Researcher: The target is a DUF4920 domain-containing protein from Verrucomicrobiota: MRITLLLPLCLFLVTGCHHAPRNVLGKPPRGPQYSILSIKAGTTPPQVCLRGVMIEKCPVAGCWFRLRDSTGVIKVDTKAAGFVVVNVPVQQTLTVAGKVALDGDDVVIQASGIRY

The starting nanobody, numbered sequentially along its chain, is: QVQLVETGGGLVQPGGSLRLSCTASGFPVNTRNMTWYRQAPGKQRELVAVIEARGGSTNYTDSVRGRFTISRDNTKNMVYLQMNSLKPEDTAVYYCNVPFNKSWGQGTQVTVSS

This is the structural model for those sequences.
């Protein structure tokens, strides 16, 4: 009669792990929004939020996408945050949070999360 | 060391044109985004235009779109701002810079007076 006490504890741990908000990948975006123009000019804080339309995404792994706002287009890299955008359709409006970074010569966003 | 020198400012009448130049030292101008800013008296410095590294895509603030053109000459290591249809509201000191550089040049004064 030792077998039943361990199973309830494992069920509690499983139920606690499946609480993800709908339409959020990675960490929920928070904070003030900046234009792509200002991000590309290098005049924003290192951590930013931005809002725009996904106009293109990596067709293979979904580990990057391009976001357009009224001021320009910027590449968003999702690799470091551990999510992909395979199930997010092109033309979707998104809010992105992330770090402004250089990828070679390009100014990019290393995403921490998105909301769509 | 990054150095940027702005030239080409002057006094013009409304509707006139000027071409500003930014001479860059310490880096090739096609390896960085290059930005023009302006600061009117008593106002904060504001973005005007960006030309991106490599591919050279351009972006503008709404108040100058269609009137100003940013370009570069990689052989001379220079960036330009062609300003057409100038308005009194364009009166400012104009600066060029690159991302994350906190040092500013002297700028070049543009005055548009009726």
């Amino acid at each position: 009669m030792r077998i039943t006490l361990l199973l309830p504890l494992c069920l509690f741990l499983v139920t606690g792990c499946h609480h993800a908000p709908r339409n959020v990948l990675g960490k929920p975006p928070r904070g003030p929004q900046y234009s792509i123009l200002s991000i590309k000019a290098g005049t924003t804080p290192p951590q930013v939020c931005l809002r725009g339309v996904m106009i293109e995404k990596c067709p293979v792994a979904g580990c990057w996408f391009r976001l357009r706002d009224s001021t320009g287009v910027i590449k968003v890299d999702t690799k470091a945050a551990g999510f992909v955008v395979v199930n997010v359709p092109v033309q979707q409006t998104l809010t992105v949070a992330g770090k402004v970074a250089l990828d070679g010569d390009d100014v990019v966003i290393q995403a921490s999360g998105i909301r769509y | 060391q990054v150095q940027l020198v702005e030239t080409g400012g002057g006094l013009v009448q409304p509707g006139g044109s000027l071409r500003l130049s930014c001479t860059a030292s310490g880096f090739p101008v096609n390896t960085r985004n290059m930005t023009w800013y302006r600061q009117a008296p008593g106002k904060q410095r504001e973005l005007v235009a960006v030309i991106e590294a490599r591919g050279g895509s351009t972006n503008y603030t709404d108040s100058v779109r269609g009137r100003f053109t940013i370009s570069r000459d990689n052989t001379k290591n220079m960036v330009y701002l062609q300003m057409n249809s100038l308005k009194p509201e364009d009166t400012a000191v104009y600066y060029c810079n690159v991302p994350f550089n906190k040092s500013w040049g002297q700028g070049t004064q543009v005055t548009v007076s009726s």

Modeller: All structures and effects on binding here are computed predictions, not measurements.

Researcher: What does E52A, in the binder's CDR2, do?

Modeller: Predicted binding is much stronger. E52 forms a salt bridge with target K40, whereas alanine has no stable contact. The binder shifts: its N59 gains a hydrogen bond to K40, its T61 gains one to the target's S70 backbone, and its N33 switches from the K40 backbone to that of A41. Binder T35 and Y37 lose their packing. Removing the glutamate may allow a better overall fit, and this becomes the running best.

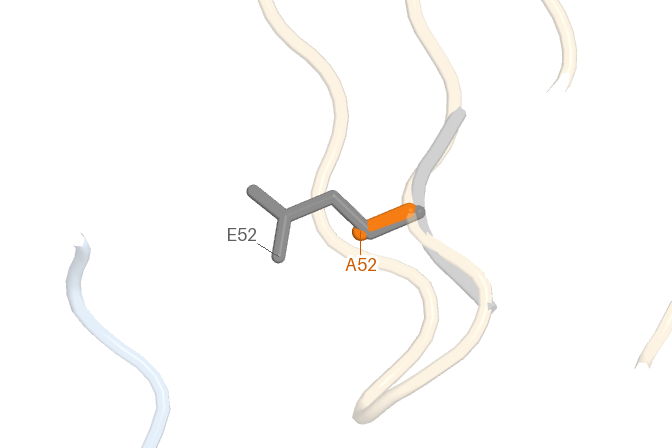
E52A, with the old binder laid onto the new pose; close-ups show old side chains gray, new ones orange and any target residues blue. Here and below, any dashes link polar atoms that lie close in one sampled model; some don't hold up in repeat predictions, and the text doesn't count them.

Researcher: On that background, what about N33D+R54Y, in CDR1 and CDR2?

Modeller: It comes out far behind in the prediction, with no reliable placement on the target. Aspartate cannot donate a hydrogen bond to the target's A41 backbone as asparagine can, which may matter, but the tyrosine could also be responsible.

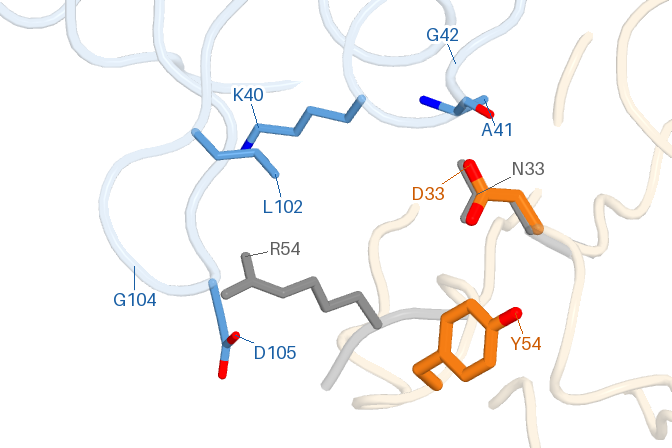
N33D+R54Y laid onto the earlier pose, with target K40, A41, G42, L102 and D105.

Researcher: And R54Y+F100L, which reaches into CDR3?

Modeller: Predicted affinity decreases. F100 rests against target T43, while the smaller leucine finds no lasting partner, and binder N59 loses its hydrogen bond to target K40. Neither residue at 54 holds a steady contact. The loss cannot be assigned to one substitution.

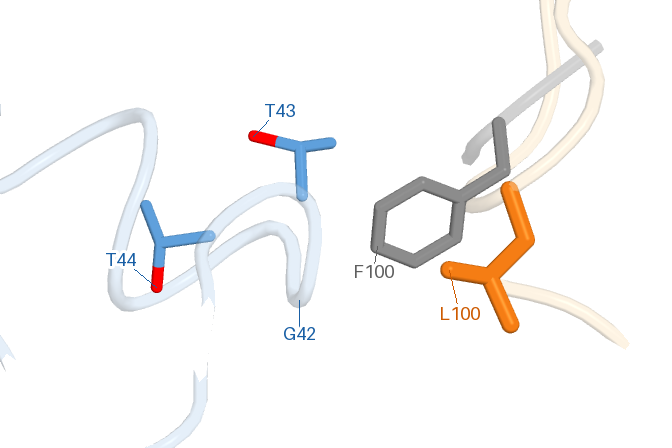
F100L with target G42, T43 and T44.

Researcher: How does V50S+R54P, both in CDR2, fare?

Modeller: Predicted binding is far weaker, and the pose is uncertain. V50 sits against target L37 and A41, a nonpolar patch that probably suits serine poorly. Proline might also distort the loop.

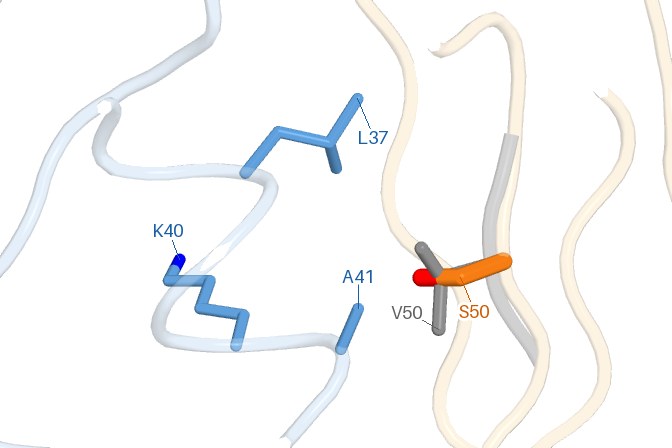
V50S laid onto the earlier pose, with target L37, K40 and A41.

Researcher: What does R54Y do alone?

Modeller: Predicted affinity decreases sharply. Neither side chain consistently touches the target, so direct contacts don't explain it. Binder F100 gains packing against target G42, but binder N59 again loses its bond to target K40, suggesting an indirect effect. R54Y could therefore account for the losses in both double mutants containing it.

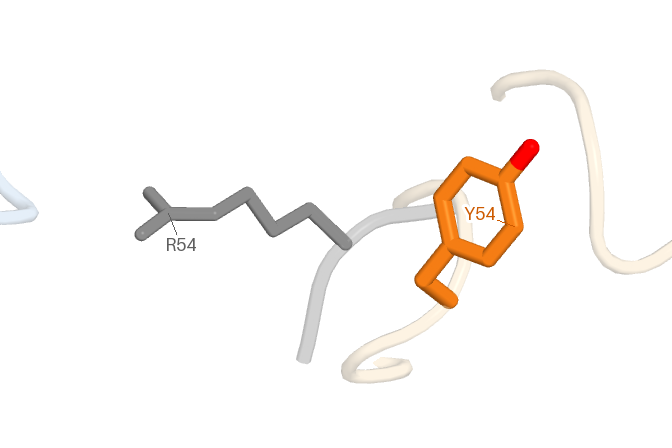
R54Y, with the old binder laid onto the new pose.

Researcher: And A53P, next door?

Modeller: Predicted binding is reduced. Neither alanine nor proline has a stable target contact, so the contacts offer no explanation. Proline may restrict the shape of CDR2.

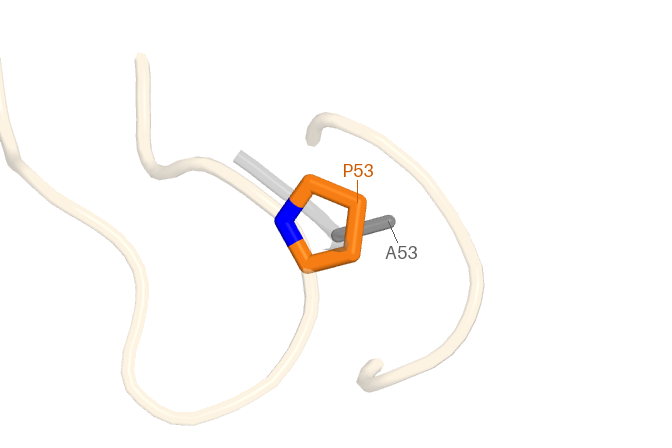
A close-up of A53P.

Researcher: What happens with F100Y?

Modeller: Predicted binding is essentially unchanged. Phenylalanine's packing against target T43 gives way to glancing contact with G42 and T44. The added hydroxyl seems to offer nothing, and the running best keeps F100.

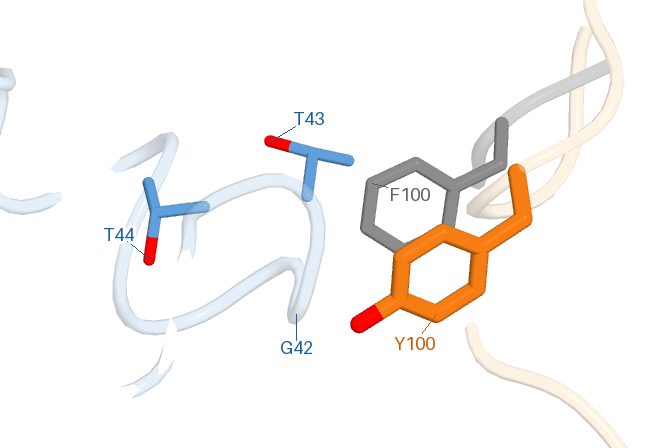
F100Y with target G42, T43 and T44.

Researcher: What about P99D, also in CDR3?

Modeller: This mutant falls far behind in the prediction and has no dependable pose. P99 lies against target G42 and T43. Aspartate replaces a rigid, nonpolar ring with a charge, plausibly costing both packing and loop shape.

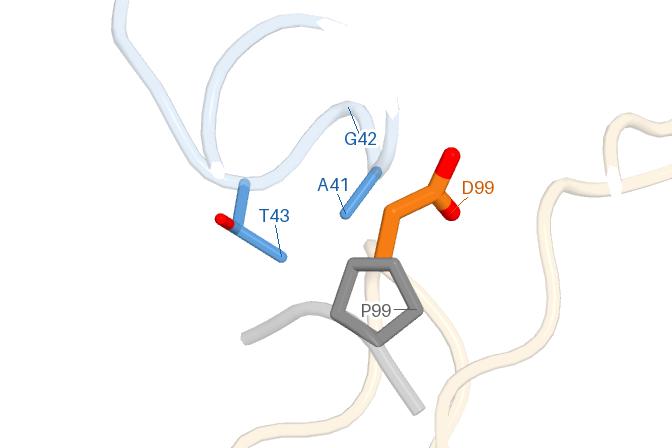
P99D with target A41, G42 and T43.

Researcher: How about V50T?

Modeller: Predicted binding is greatly reduced, and the binder cannot be placed with confidence. Threonine has nearly valine's shape but swaps a methyl for a hydroxyl, which suggests that target L37 and A41 need a nonpolar partner here.

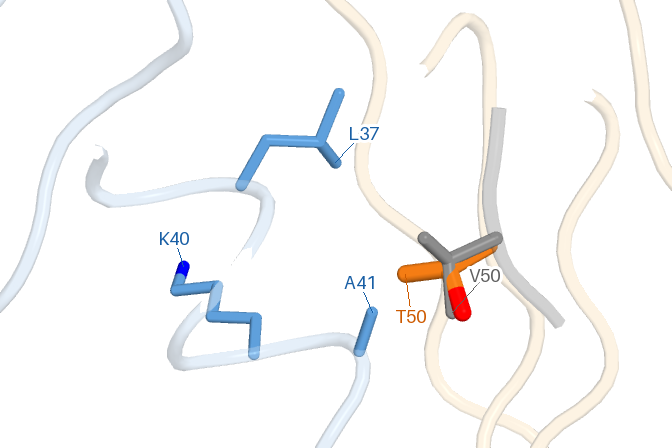
V50T with target L37, K40 and A41.

Researcher: What does A53R+N59H do in CDR2?

Modeller: Predicted affinity increases. H59 packs against target K40 in place of asparagine's hydrogen bond, while position 53 has no steady contact before or after. A ring may suit lysine's long hydrocarbon stem, but neither substitution is tested alone. Both join E52A in the running best.

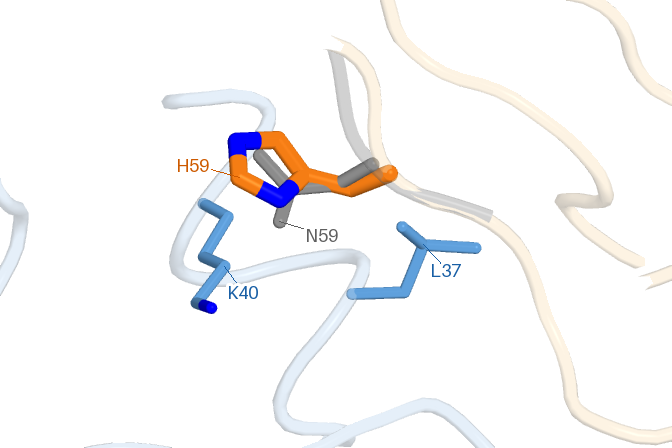
N59H with target L37 and K40.

Researcher: From there, what about R54T+P99L?

Modeller: Predicted binding is much weaker, with no trustworthy pose. R54 only grazes target L102 and D105, while P99 sits against target G42 and T43. Losing proline may hurt even when the replacement is nonpolar, but position 54 is also sensitive, so the cause stays open.

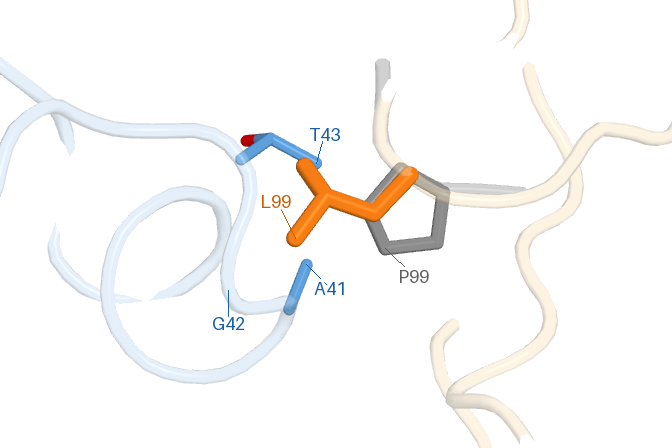
P99L laid onto the earlier pose, with target A41, G42 and T43.

Researcher: And N33F+F100Y?

Modeller: It ends up far behind in the prediction, its placement unresolved. N33 packs against target A41 and hydrogen-bonds to its backbone, a bond that phenylalanine's side chain cannot make. F100Y alters the ring beside target T43 but is neutral on the earlier background, so N33F is the likelier cause.

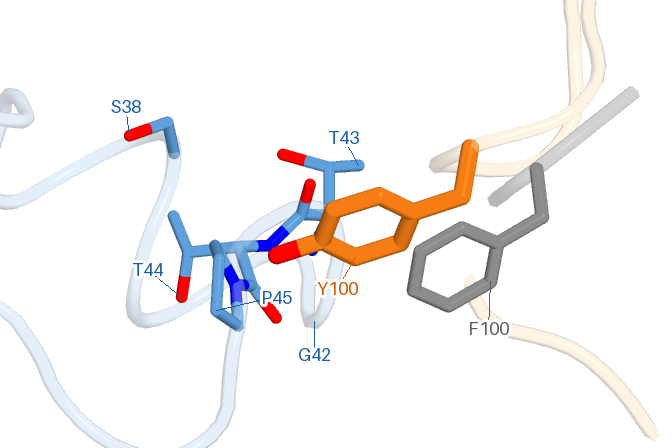
F100Y laid onto the earlier pose, with target S38, G42, T43, T44 and P45.

Researcher: What does N33E do?

Modeller: Predicted affinity stays about level. The binder adopts a different pose, where E33 forms a salt bridge with target K40 instead of asparagine's contacts with A41. The charge pair may compensate for the lost hydrogen bond. The running best retains N33.

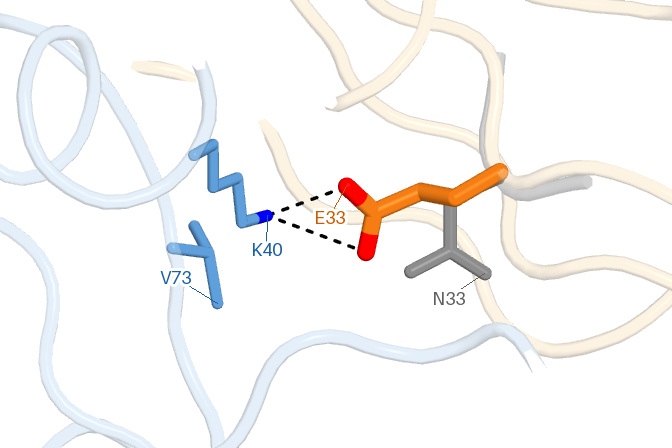
N33E, with the old binder laid onto the new pose, beside target K40 and V73.

Researcher: How does V50A compare?

Modeller: Predicted affinity decreases steeply, and no convincing pose emerges. Alanine is nonpolar but probably too short to fill valine's space against target L37 and A41, so size appears to matter as well as polarity.

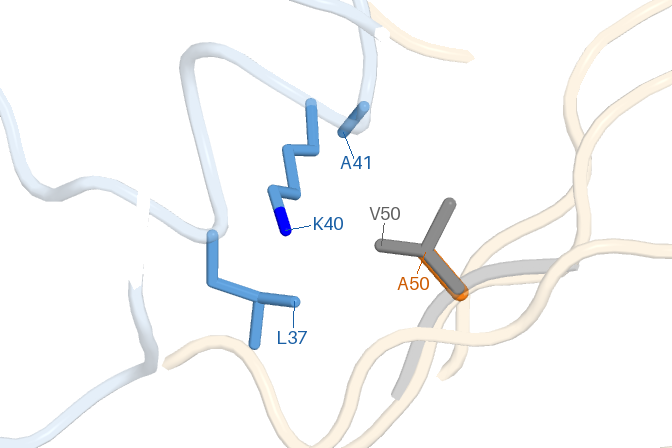
V50A laid onto the earlier pose, with target L37, K40 and A41.

Researcher: And N33H?

Modeller: Predicted binding is far weaker, leaving the binder's position in doubt. Histidine can donate a hydrogen bond, but its ring may not fit against the target's A41 backbone as asparagine does. It also lacks glutamate's negative charge for pairing with K40.

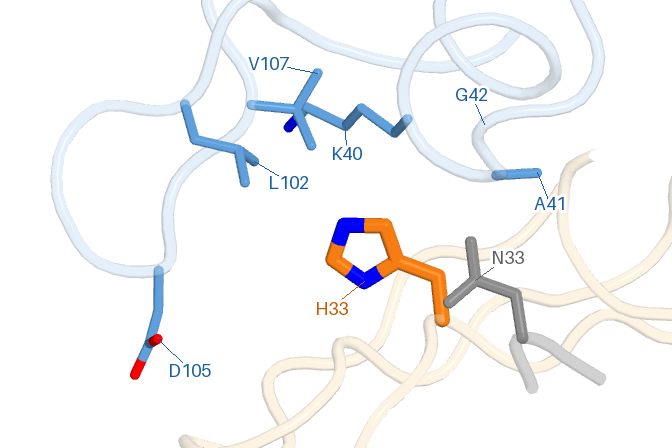
N33H with target K40, A41, G42, L102 and D105.

Researcher: What about T35L, in CDR1?

Modeller: Predicted binding is improved. Threonine only brushes target A41, whereas leucine packs against it. The longer, nonpolar side chain probably closes a gap beside alanine's methyl group. T35L is carried into the running best.

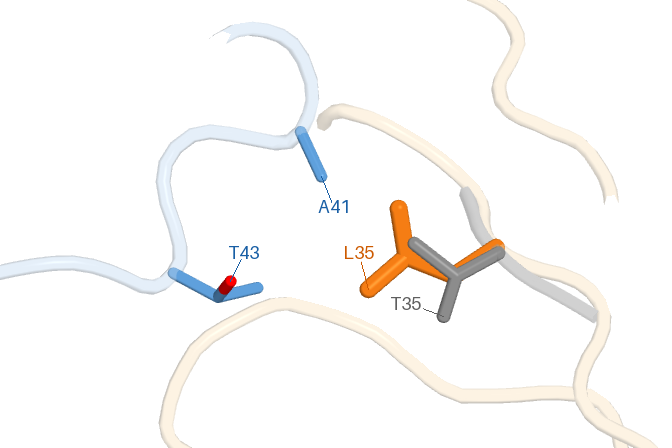
T35L with target A41 and T43.

Researcher: What happens with L35N+V50L?

Modeller: The pair comes out far behind in the prediction, without a reliable pose. L35 and V50 both meet target A41, and V50 also meets target L37. Asparagine brings polarity to this patch and leucine at 50 may crowd it, though their effects cannot be separated.

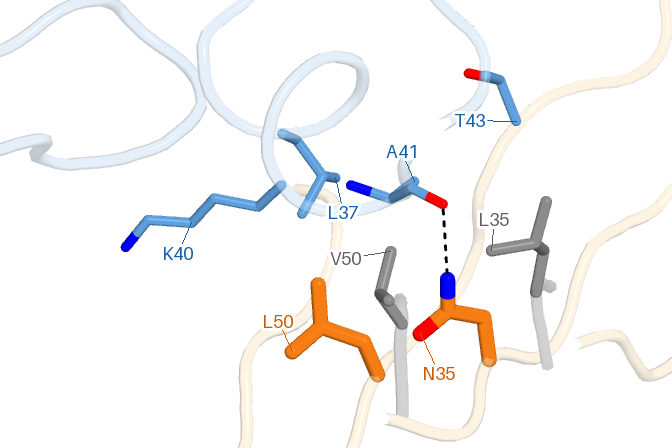
L35N+V50L with target L37, K40, A41 and T43.

Researcher: And H59W?

Modeller: Predicted binding is sharply reduced, and the docking is uncertain. Histidine lies against target K40, and tryptophan's larger double ring may not fit the same space.

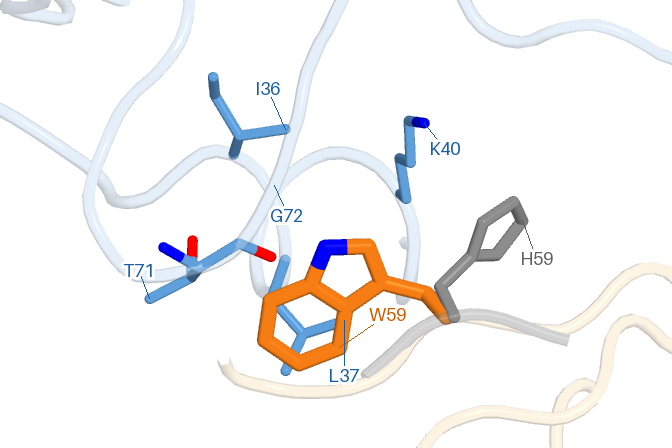
H59W laid onto the earlier pose, with target I36, L37, K40, T71 and G72.

Researcher: Which design is best overall?

Modeller: T35L+E52A+A53R+N59H, which has a confidently modelled interface and much stronger predicted binding than the start. Its sequence is: QVQLVETGGGLVQPGGSLRLSCTASGFPVNTRNMLWYRQAPGKQRELVAVIARRGGSTHYTDSVRGRFTISRDNTKNMVYLQMNSLKPEDTAVYYCNVPFNKSWGQGTQVTVSS

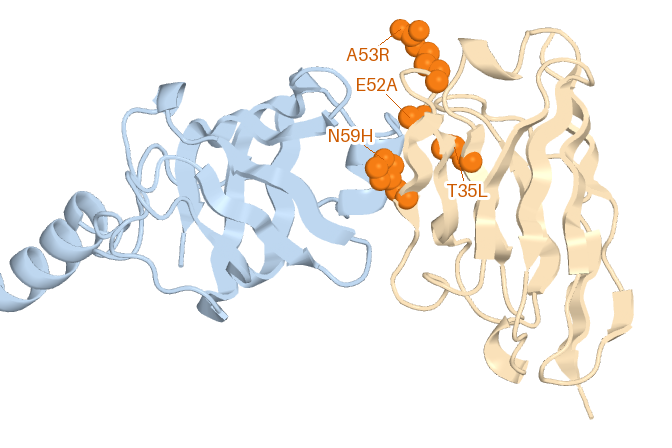
The final complex, with the target pale blue, the binder pale orange and side chains that differ from the start as orange spheres.

Researcher: What does this target want from a binder?

Modeller: The predictions favor closely fitted nonpolar side chains against the target's helical residues L37, S38 and A41. On the binder, that means leucine at 35 and valine at 50, alongside the untested framework residue L47. They favor asparagine at 33 to bond with the target's A41 backbone, although glutamate does about as well in another pose.

Around target K40, they favor alanine over glutamate at binder position 52, despite the lost salt bridge, and histidine at 59, with the caveat that it arrives together with R53. Against target G42 and T43, they favor proline at 99 and an aromatic ring at 100. Binder framework residues T61 and D62 add hydrogen bonds to the target's S70 backbone, though no mutant tests them.

The predictions argue against a smaller or polar side chain at 50, rings at 33, aspartate at 99, tryptophan at 59 and proline at 53. They also favor keeping binder R54, since tyrosine there is costly even without a steady target contact.